Designing a minibinder against YbeY

The bacterial endoribonuclease YbeY poses a problem of mixed chemistry. The site addressed here combines a long loop rich in hydrophobic side chains with neighboring strands that carry acidic ones. A binder has to cover the greasy surface while finding partners for the charges and backbone groups it covers along the way.

The target sequence is: MSAILDLQLASDSADIPKQQDMQLWLDTLLSHQQLNKKEITVRIVDEAEIQQLNQQYRGKDKSTNVLSFPFEMPELVMPDGVHMDESISDFLGDIVVCTQVVKLESQQQNKLLAHHWAHMLIHGTLHLLGYDHIEDQDAEEMEGIEIAILQKLGIDDPYQNH

The starting binder, a helical protein of 86 residues, is: NIAEELSESSVETFKELLEIANKVVEELIGNIPEDFSEETKEYLKINYVILAKEILKQYKDLPAGVFEEIVKSRLRKLREKFRKLR

Modelled complex:
């Protein structure tokens, strides 16, 4: 019923949300999707690192500076009689978010910084779950889920015009 | 498909990432703490290889630095999960 957030801070920026807020956003997403005990690594970086990643690795989502790296956990070999069901979380993968890009986009779109962060983490995590934004039908599905989760958090539809 | 366009680059990247995975696995095997039982150490070593191999299989196109951080992070997490088994 809660996300297992592995937060990796590779930035000293003052504009990074509190871990408590990120935890709330991811828990709301998992609850909405009827999932629990999913592990997500969130790596928060500065522009230099994201620029390097963009040069060498082009994600399928062209519209965002959130990079998602989904992962399927392999079957592990355990001693006879050892059960690890409750101590093993299902790992979804990593998302990498650039703090300066989130801030710039929030300013350009006239959004509260915290609201834009919430959208970026939700967007990136839905990619880890297998959603994409490539075809119109798939984009409508993914965006609809994002809007619903954000509304539960008290955040307005991020896809409406201003 | 972007992945298909990088197929020749993917071969060179794969060789580099394989080297990194082997290096990280060897380093972590050599640094398994003394407080693990011999049985736990044996299973941990096996699972280090299994997990590193799977990371390489699924992330064969990552930049070397990002790949190395992911392998280290996930193998260290695996070790901590095995610490609870003692």
């Amino acid at each position: 019923m809660s996300a297992i957030l592995d937060l990796q801070l590779a930035s000293d920026s003052a504009d990074i949300p509190k871990q408590q807020d990120m935890q709330l956003w991811l828990d709301t997403l998992l609850s909405h999707q009827q999932l629990n005990k999913k592990e997500i690594t969130v790596r928060i970086v500065d522009e230099a690192e994201i620029q390097q990643l963009n040069q060498q690795y082009r994600g399928k989502d062209k519209s965002t500076n959130v990079l998602s790296f989904p992962f399927e956990m392999p079957e592990l070999v355990m001693p006879d009689g050892v059960h690890m069901d409750e101590s093993i979380s299902d790992f979804l993968g990593d998302i990498v978010v650039c703090t300066q890009v989130v801030k710039l986009e929030s300013q350009q779109q006239n959004k509260l910084l915290a609201h834009h962060w919430a959208h970026m983490l939700i967007h990136g995590t839905l990619h880890l779950l297998g959603y994409d934004h490539i075809e119109d039908q798939d984009a409508e599905e993914m965006e609809g889920i994002e809007i619903a989760i954000l509304q539960k958090l008290g955040i307005d539809d991020p896809y409406q015009n201003h | 498909n972007i992945a298909e366009e990088l197929s020749e680059s993917s071969v060179e990247t794969f060789k580099e990432l394989l080297e990194i995975a082997n290096k990280v696995v060897e380093e972590l095997i050599g640094n398994i703490p003394e407080d693990f039982s011999e049985e736990t150490k044996e299973y941990l070593k096996i699972n280090y290889v299994i997990l590193a191999k799977e990371i390489l299989k699924q992330y064969k196109d990552l930049p070397a630095g990002v790949f190395e951080e992911i392998v280290k992070s996930r193998l260290r997490k695996l070790r901590e999960k095995f610490r609870k088994l003692r």

All structures and binding outcomes here come from computer prediction, and none has been measured in an experiment. Each variant makes one substitution in the template, meaning the best design so far, and is compared with it.

1. Does Y43->F, which removes a hydroxyl from the binder's second helix, make a difference? The variant ranks about level with the template. Tyrosine rests against V77, M78 and P79 in the target's long loop, and phenylalanine covers the same residues. The ring appears to supply the contact, with little help from the hydroxyl. The template keeps Y43.

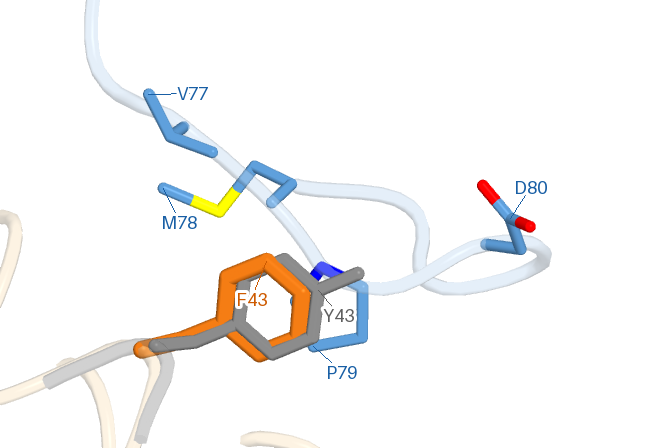
The Y43->F substitution beside target V77, M78, P79 and D80, with the old side chain in gray, the new one in orange and target residues in blue. Only one of the repeated predictions is pictured each time, with dashes for its possible hydrogen bonds; the description keeps to bonds found in a majority of the models.

2. What happens with N47->Y, one turn along the same helix? This substitution is expected to hurt. Asparagine lies against target L76 and V77 and forms a hydrogen bond with the backbone of V77. The much larger tyrosine bonds to the backbone of target P74 instead, touching P74 and L76, and the binder shifts. Binder S37 and E39 now reach the loop, although that puts E39 near the like charge of target D80, and binder I46 loses target V77. A hydrogen bond to another part of the loop seems a poor replacement for the original. N47 stays.

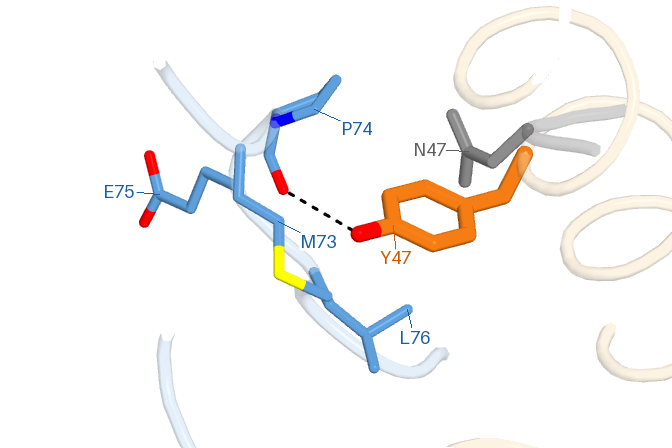
N47->Y near target M73, P74, E75 and L76, with the old binder laid onto the new pose.

3. Can F82->M trade a ring for a flexible chain in the binder's third helix? The ranking hardly moves. Phenylalanine touches target M78, and methionine does too. Both are hydrophobic, which suggests that this contact has no particular need for an aromatic ring. With nothing gained, F82 remains.

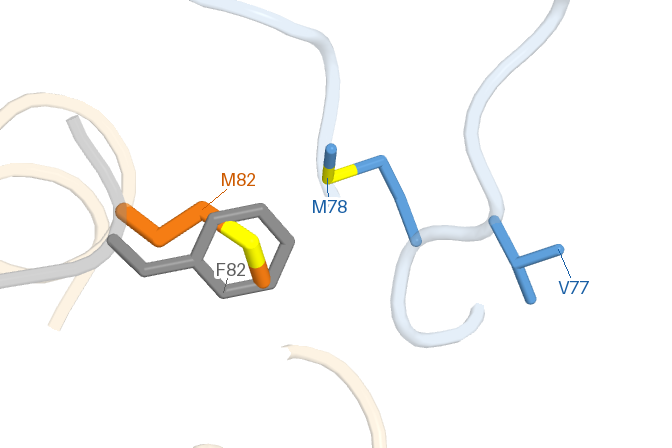
F82->M shown with target V77 and M78.

4. How does the larger side chain of L62->W fare in the loop between those binder helices? It leaves the design ranked much as before. Leucine contacts target Y57 and F69, whereas tryptophan keeps F69 and exchanges Y57 for L53. Nearby, binder Y59 gives up its hydrogen bonds to the backbone of target F69 and P70 and bonds to target D94. The extra bulk apparently rearranges contacts without a net benefit, and the template retains L62.

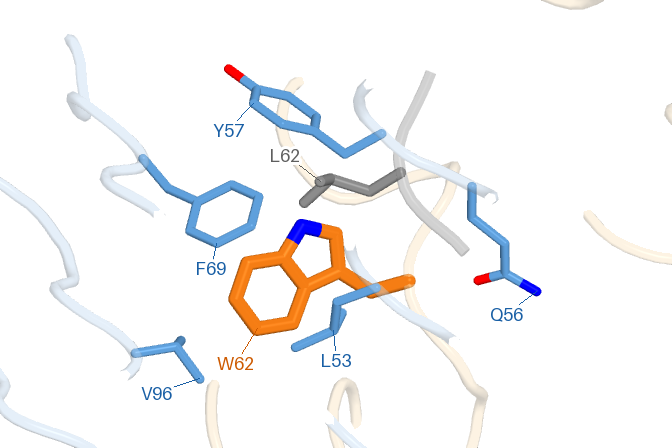
L62->W among target L53, Q56, Y57, F69 and V96.

5. Does N47->I suit the hydrophobic residues of the target loop? The variant ranks far lower. Isoleucine still touches target L76, but its side chain cannot form the hydrogen bond to the V77 backbone, and it loses contact with V77. The pose shifts, separating binder I46 from target V77 and binder E54 from target F71. Binder Y43 picks up a bond to the V77 backbone, evidently without making up the loss. Even a greasy loop has a polar backbone, and the likely lesson is that it needs a well-placed partner. The substitution is dropped.

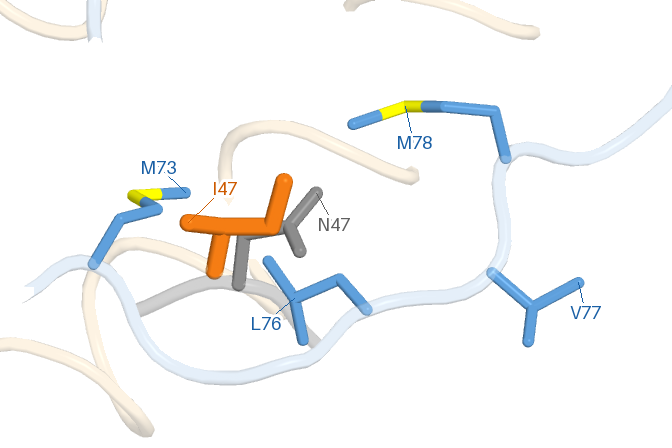
N47->I next to target M73, L76, V77 and M78.

6. What does K77->R do where the binder's third helix faces the target's strands? It is expected to help. Lysine forms salt bridges with target D6 and E39 and a hydrogen bond with T41. Arginine keeps the E39 bridge and still lies against D6, giving up the other polar links while reaching target F91. Binder L51 and K81 also come into contact with F91, and K81 gains a hydrogen bond to target S89. Arginine's broad, flat charged group suits a spot with both acids and an aromatic ring, and the closer fit around F91 may explain the gain. This variant becomes the template.

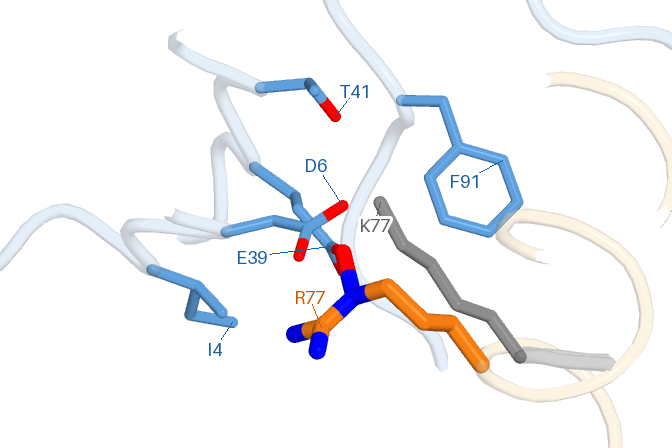
K77->R with target I4, D6, E39, T41 and F91.

7. Is anything changed by E54->S, which shortens a side chain in the binder's second helix and removes its charge? The predicted effect is negligible. Glutamate sits against target F71 and P74 without forming a salt bridge, and serine touches the same pair. Neither the charge nor the extra length seems to contribute much against these nonpolar rings. The template keeps E54.

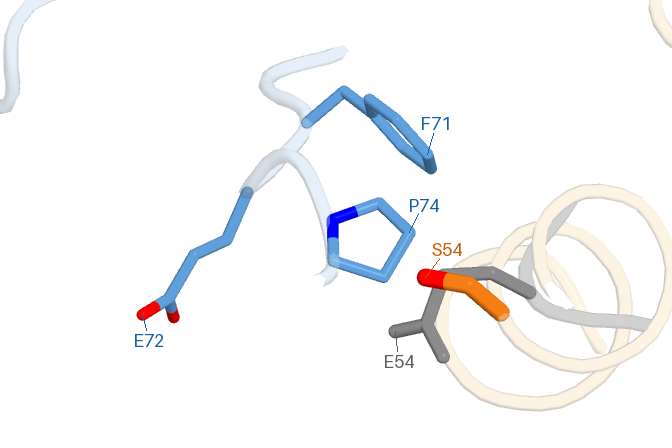
E54->S alongside target F71, E72 and P74.

8. What about R74->K, the reverse exchange of basic residues, one turn from binder R77? The design ranks higher. Arginine contacts target F71 and F91 and forms a salt bridge with D94. Lysine preserves the bridge and the F91 contact but no longer touches F71. Its slimmer tip may fit this space more easily, though the contacts alone do not explain the improvement. The choice between lysine and arginine evidently depends on the position. K74 joins R77 in the template.

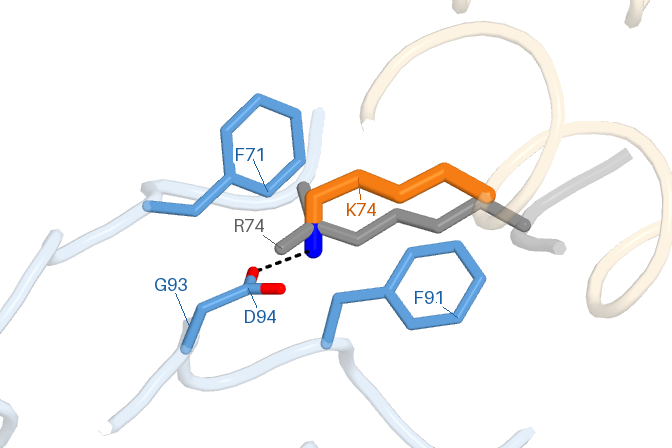
R74->K near target F71, F91, G93 and D94.

9. How does N47->K, with a long chain that can donate hydrogen bonds, compare with the template? It ranks lower. Lysine touches target L76 but loses both the contact with V77 and the bond to its backbone. The binder moves again, and its I46 leaves target V77 while its L51 leaves target F91. Being a donor appears insufficient, since the donor must also sit at the right distance, as the short amide of asparagine does. N47 is retained.

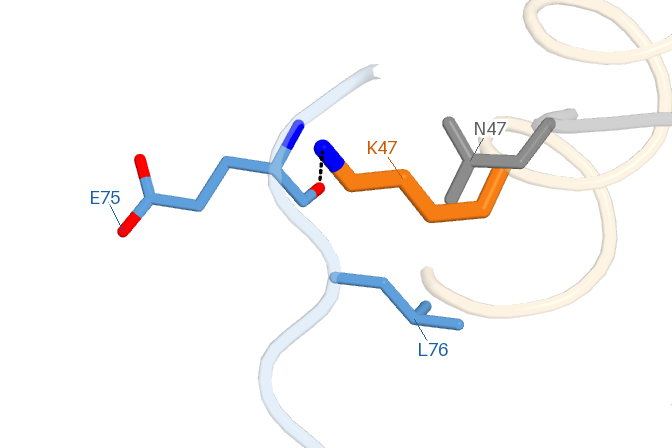
N47->K by target E75 and L76, with the old binder superimposed on the new pose.

10. Does moving the branch point with L62->I matter in the binder's loop? No clear difference is predicted. Isoleucine has the same size and hydrophobic character as leucine, and it meets the same target residues, Y57 and F69. Together with the tryptophan variant, this suggests that the patch accepts several nonpolar shapes. L62 stays in place.

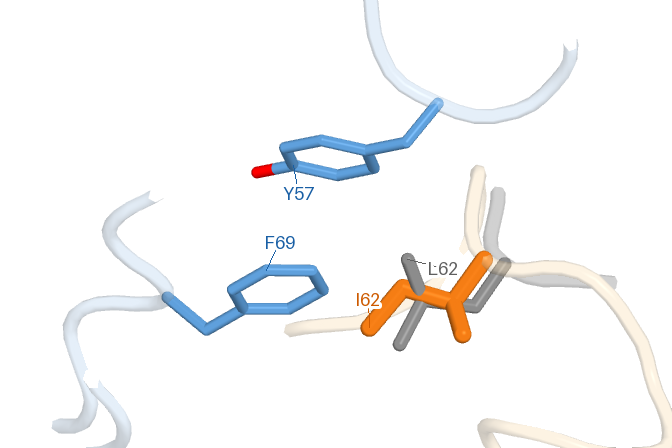
L62->I against target Y57 and F69.

11. What follows from E69->D in the binder's third helix? The variant holds about the same rank. The substitution keeps the negative charge and shortens the side chain by one carbon. Neither glutamate nor aspartate makes a lasting contact with the target, so there is probably little at the interface to gain or lose. The template is unchanged.

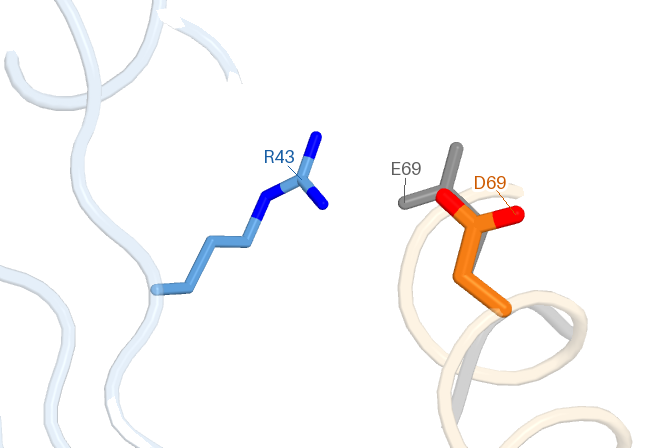
E69->D shown with target R43.

12. Does F82->M behave differently now that the template carries K74 and R77? Once again it is expected neither to help nor to hurt. In this template, phenylalanine rests on target I88 as well as M78. Methionine only grazes them, while binder I50 gains a contact with target L76. That gain may offset the looser fit, or position 82 may simply carry little of the interface. F82 is kept.

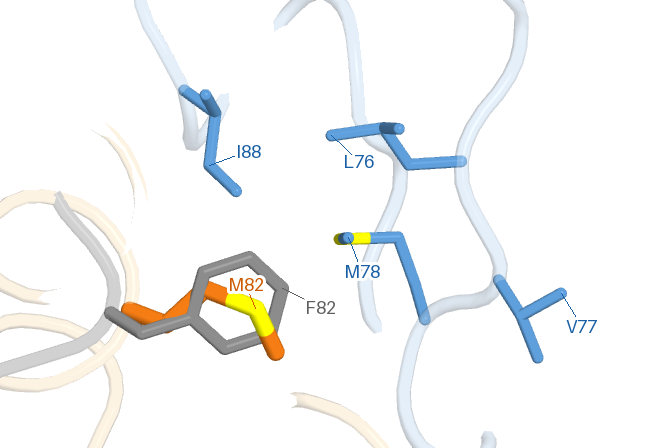
F82->M with target L76, V77, M78 and I88.

13. How does N47->L do, given that leucine is close to asparagine in size and shape? It is expected to hurt badly. Leucine contacts target L76 and M84 but has no polar group to offer the V77 backbone. The pose changes, with binder Y43 losing target V77 and P79, and binder I46 losing V77. Every replacement tried here removes the same side-chain hydrogen bond, moves the binder and pulls I46 away from V77. The reasonable inference is that N47 holds the helix in register with the loop, and it remains in the template.

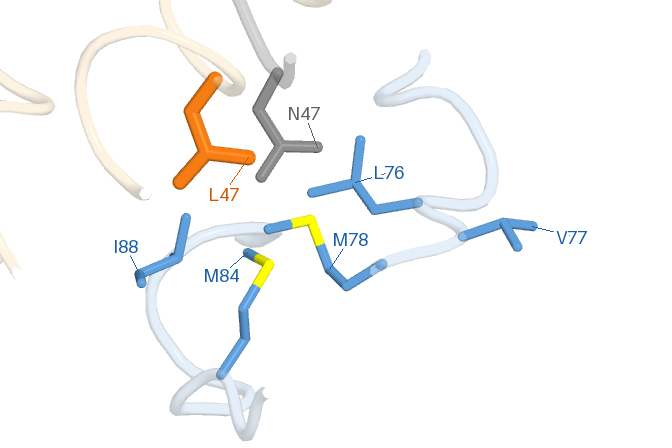
N47->L among target L76, V77, M78, M84 and I88.

14. What is the effect of K81->L, near the end of the binder's third helix? The ranking falls far below the template's. Lysine does two jobs here: its chain lies along target I88 and F91, while its charged tip forms a salt bridge with target E39 and hydrogen bonds with the side chain and backbone of S89. Leucine touches target M84 and I88 but makes none of those polar links. Binder R77 also loses target D6, and binder F82 loses I88. Leaving E39 and S89 without this polar partner is a plausible cause of the drop. The template keeps K81.

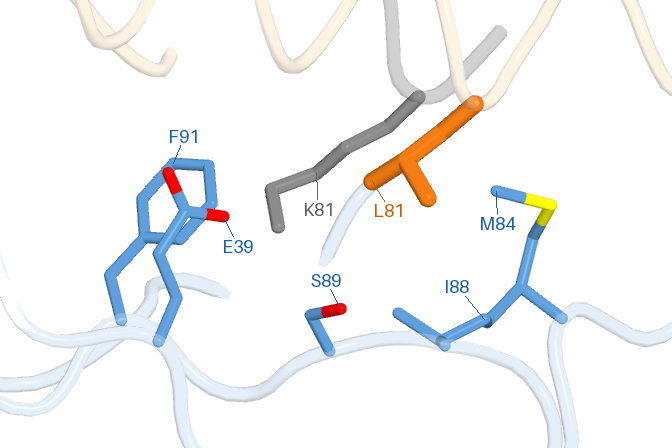
K81->L beside target E39, M84, I88, S89 and F91.

15. Does removing a side chain altogether with S73->G affect the design? Its standing is essentially unchanged. In the binder's third helix, serine forms a hydrogen bond with target Q8, while glycine makes no persistent target contact. Hydrogen bonds differ in value, and this one appears dispensable, perhaps because water can readily take its place. S73 stays.

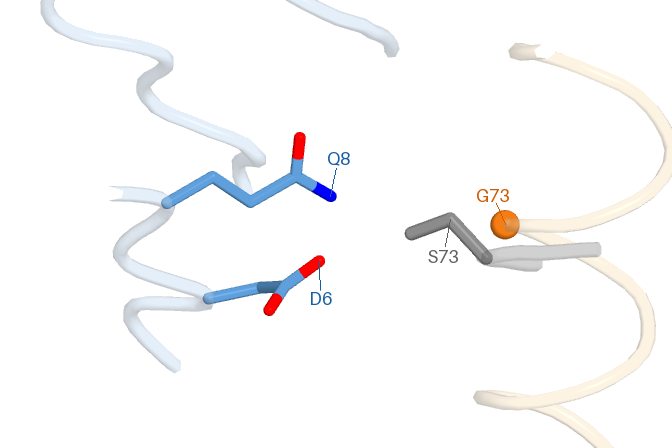
S73->G near target D6 and Q8.

16. What happens when K81->Q puts a neutral amide in place of the charged tip? The variant ranks on a par with the template. Glutamine replaces the salt bridge to target E39 with a hydrogen bond, keeps the bond to the S89 backbone and still lies against I88, though it loses F91. Binder S73 also gains a bond to target D6. Set beside the leucine variant, this suggests that position 81 needs hydrogen bonding to E39 and S89 more than a positive charge. K81 is retained.

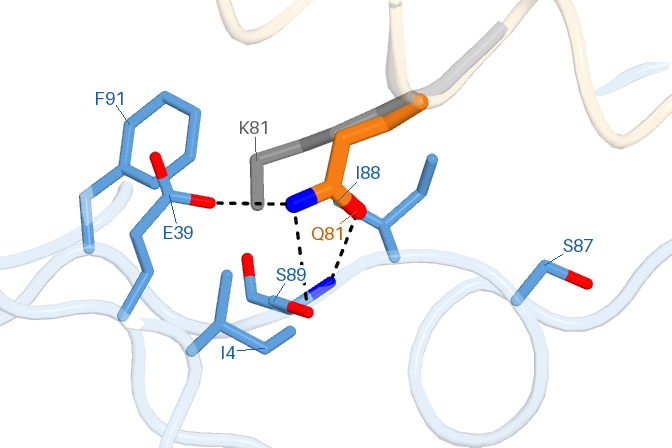
K81->Q with target I4, E39, S87, I88, S89 and F91.

The best design overall carries K77->R and R74->K. It ranks far higher than the starting binder, and its interface is predicted with confidence.

Its sequence is: NIAEELSESSVETFKELLEIANKVVEELIGNIPEDFSEETKEYLKINYVILAKEILKQYKDLPAGVFEEIVKSKLRRLREKFRKLR

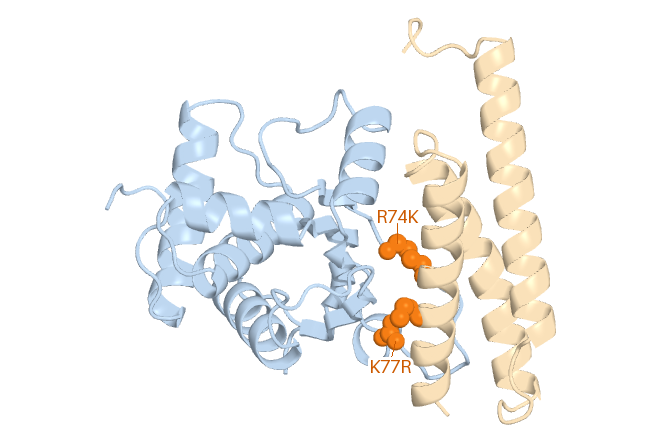
The final complex, with the target in pale blue, the binder in pale orange and the side chains that differ from the start as orange spheres.

Along this target's long loop, the predictions favor hydrophobic cover with a precisely placed polar anchor. Binder Y43, I46, I50, L51 and I55 cover the stretch from target F71 to P79, and Q58 and Y59 bond to the target backbone, although of these only Y43 was varied. The anchor is asparagine at binder position 47, bonded to the backbone of target V77. Aromatic, aliphatic and long basic replacements there are all best avoided.

Around target F91 and the nearby acids, the predictions favor long side chains with polar tips: lysine at binder 74 for target D94, arginine at 77 for target E39 and F91, and lysine or glutamine at 81 for target E39 and S89. A purely hydrophobic residue such as leucine at 81 is expected to hurt greatly. Binder positions 43, 62 and 82 accept the other nonpolar side chains tried, and 54, 69 and 73 tolerate smaller ones, with no predicted gain in binding from any of those changes.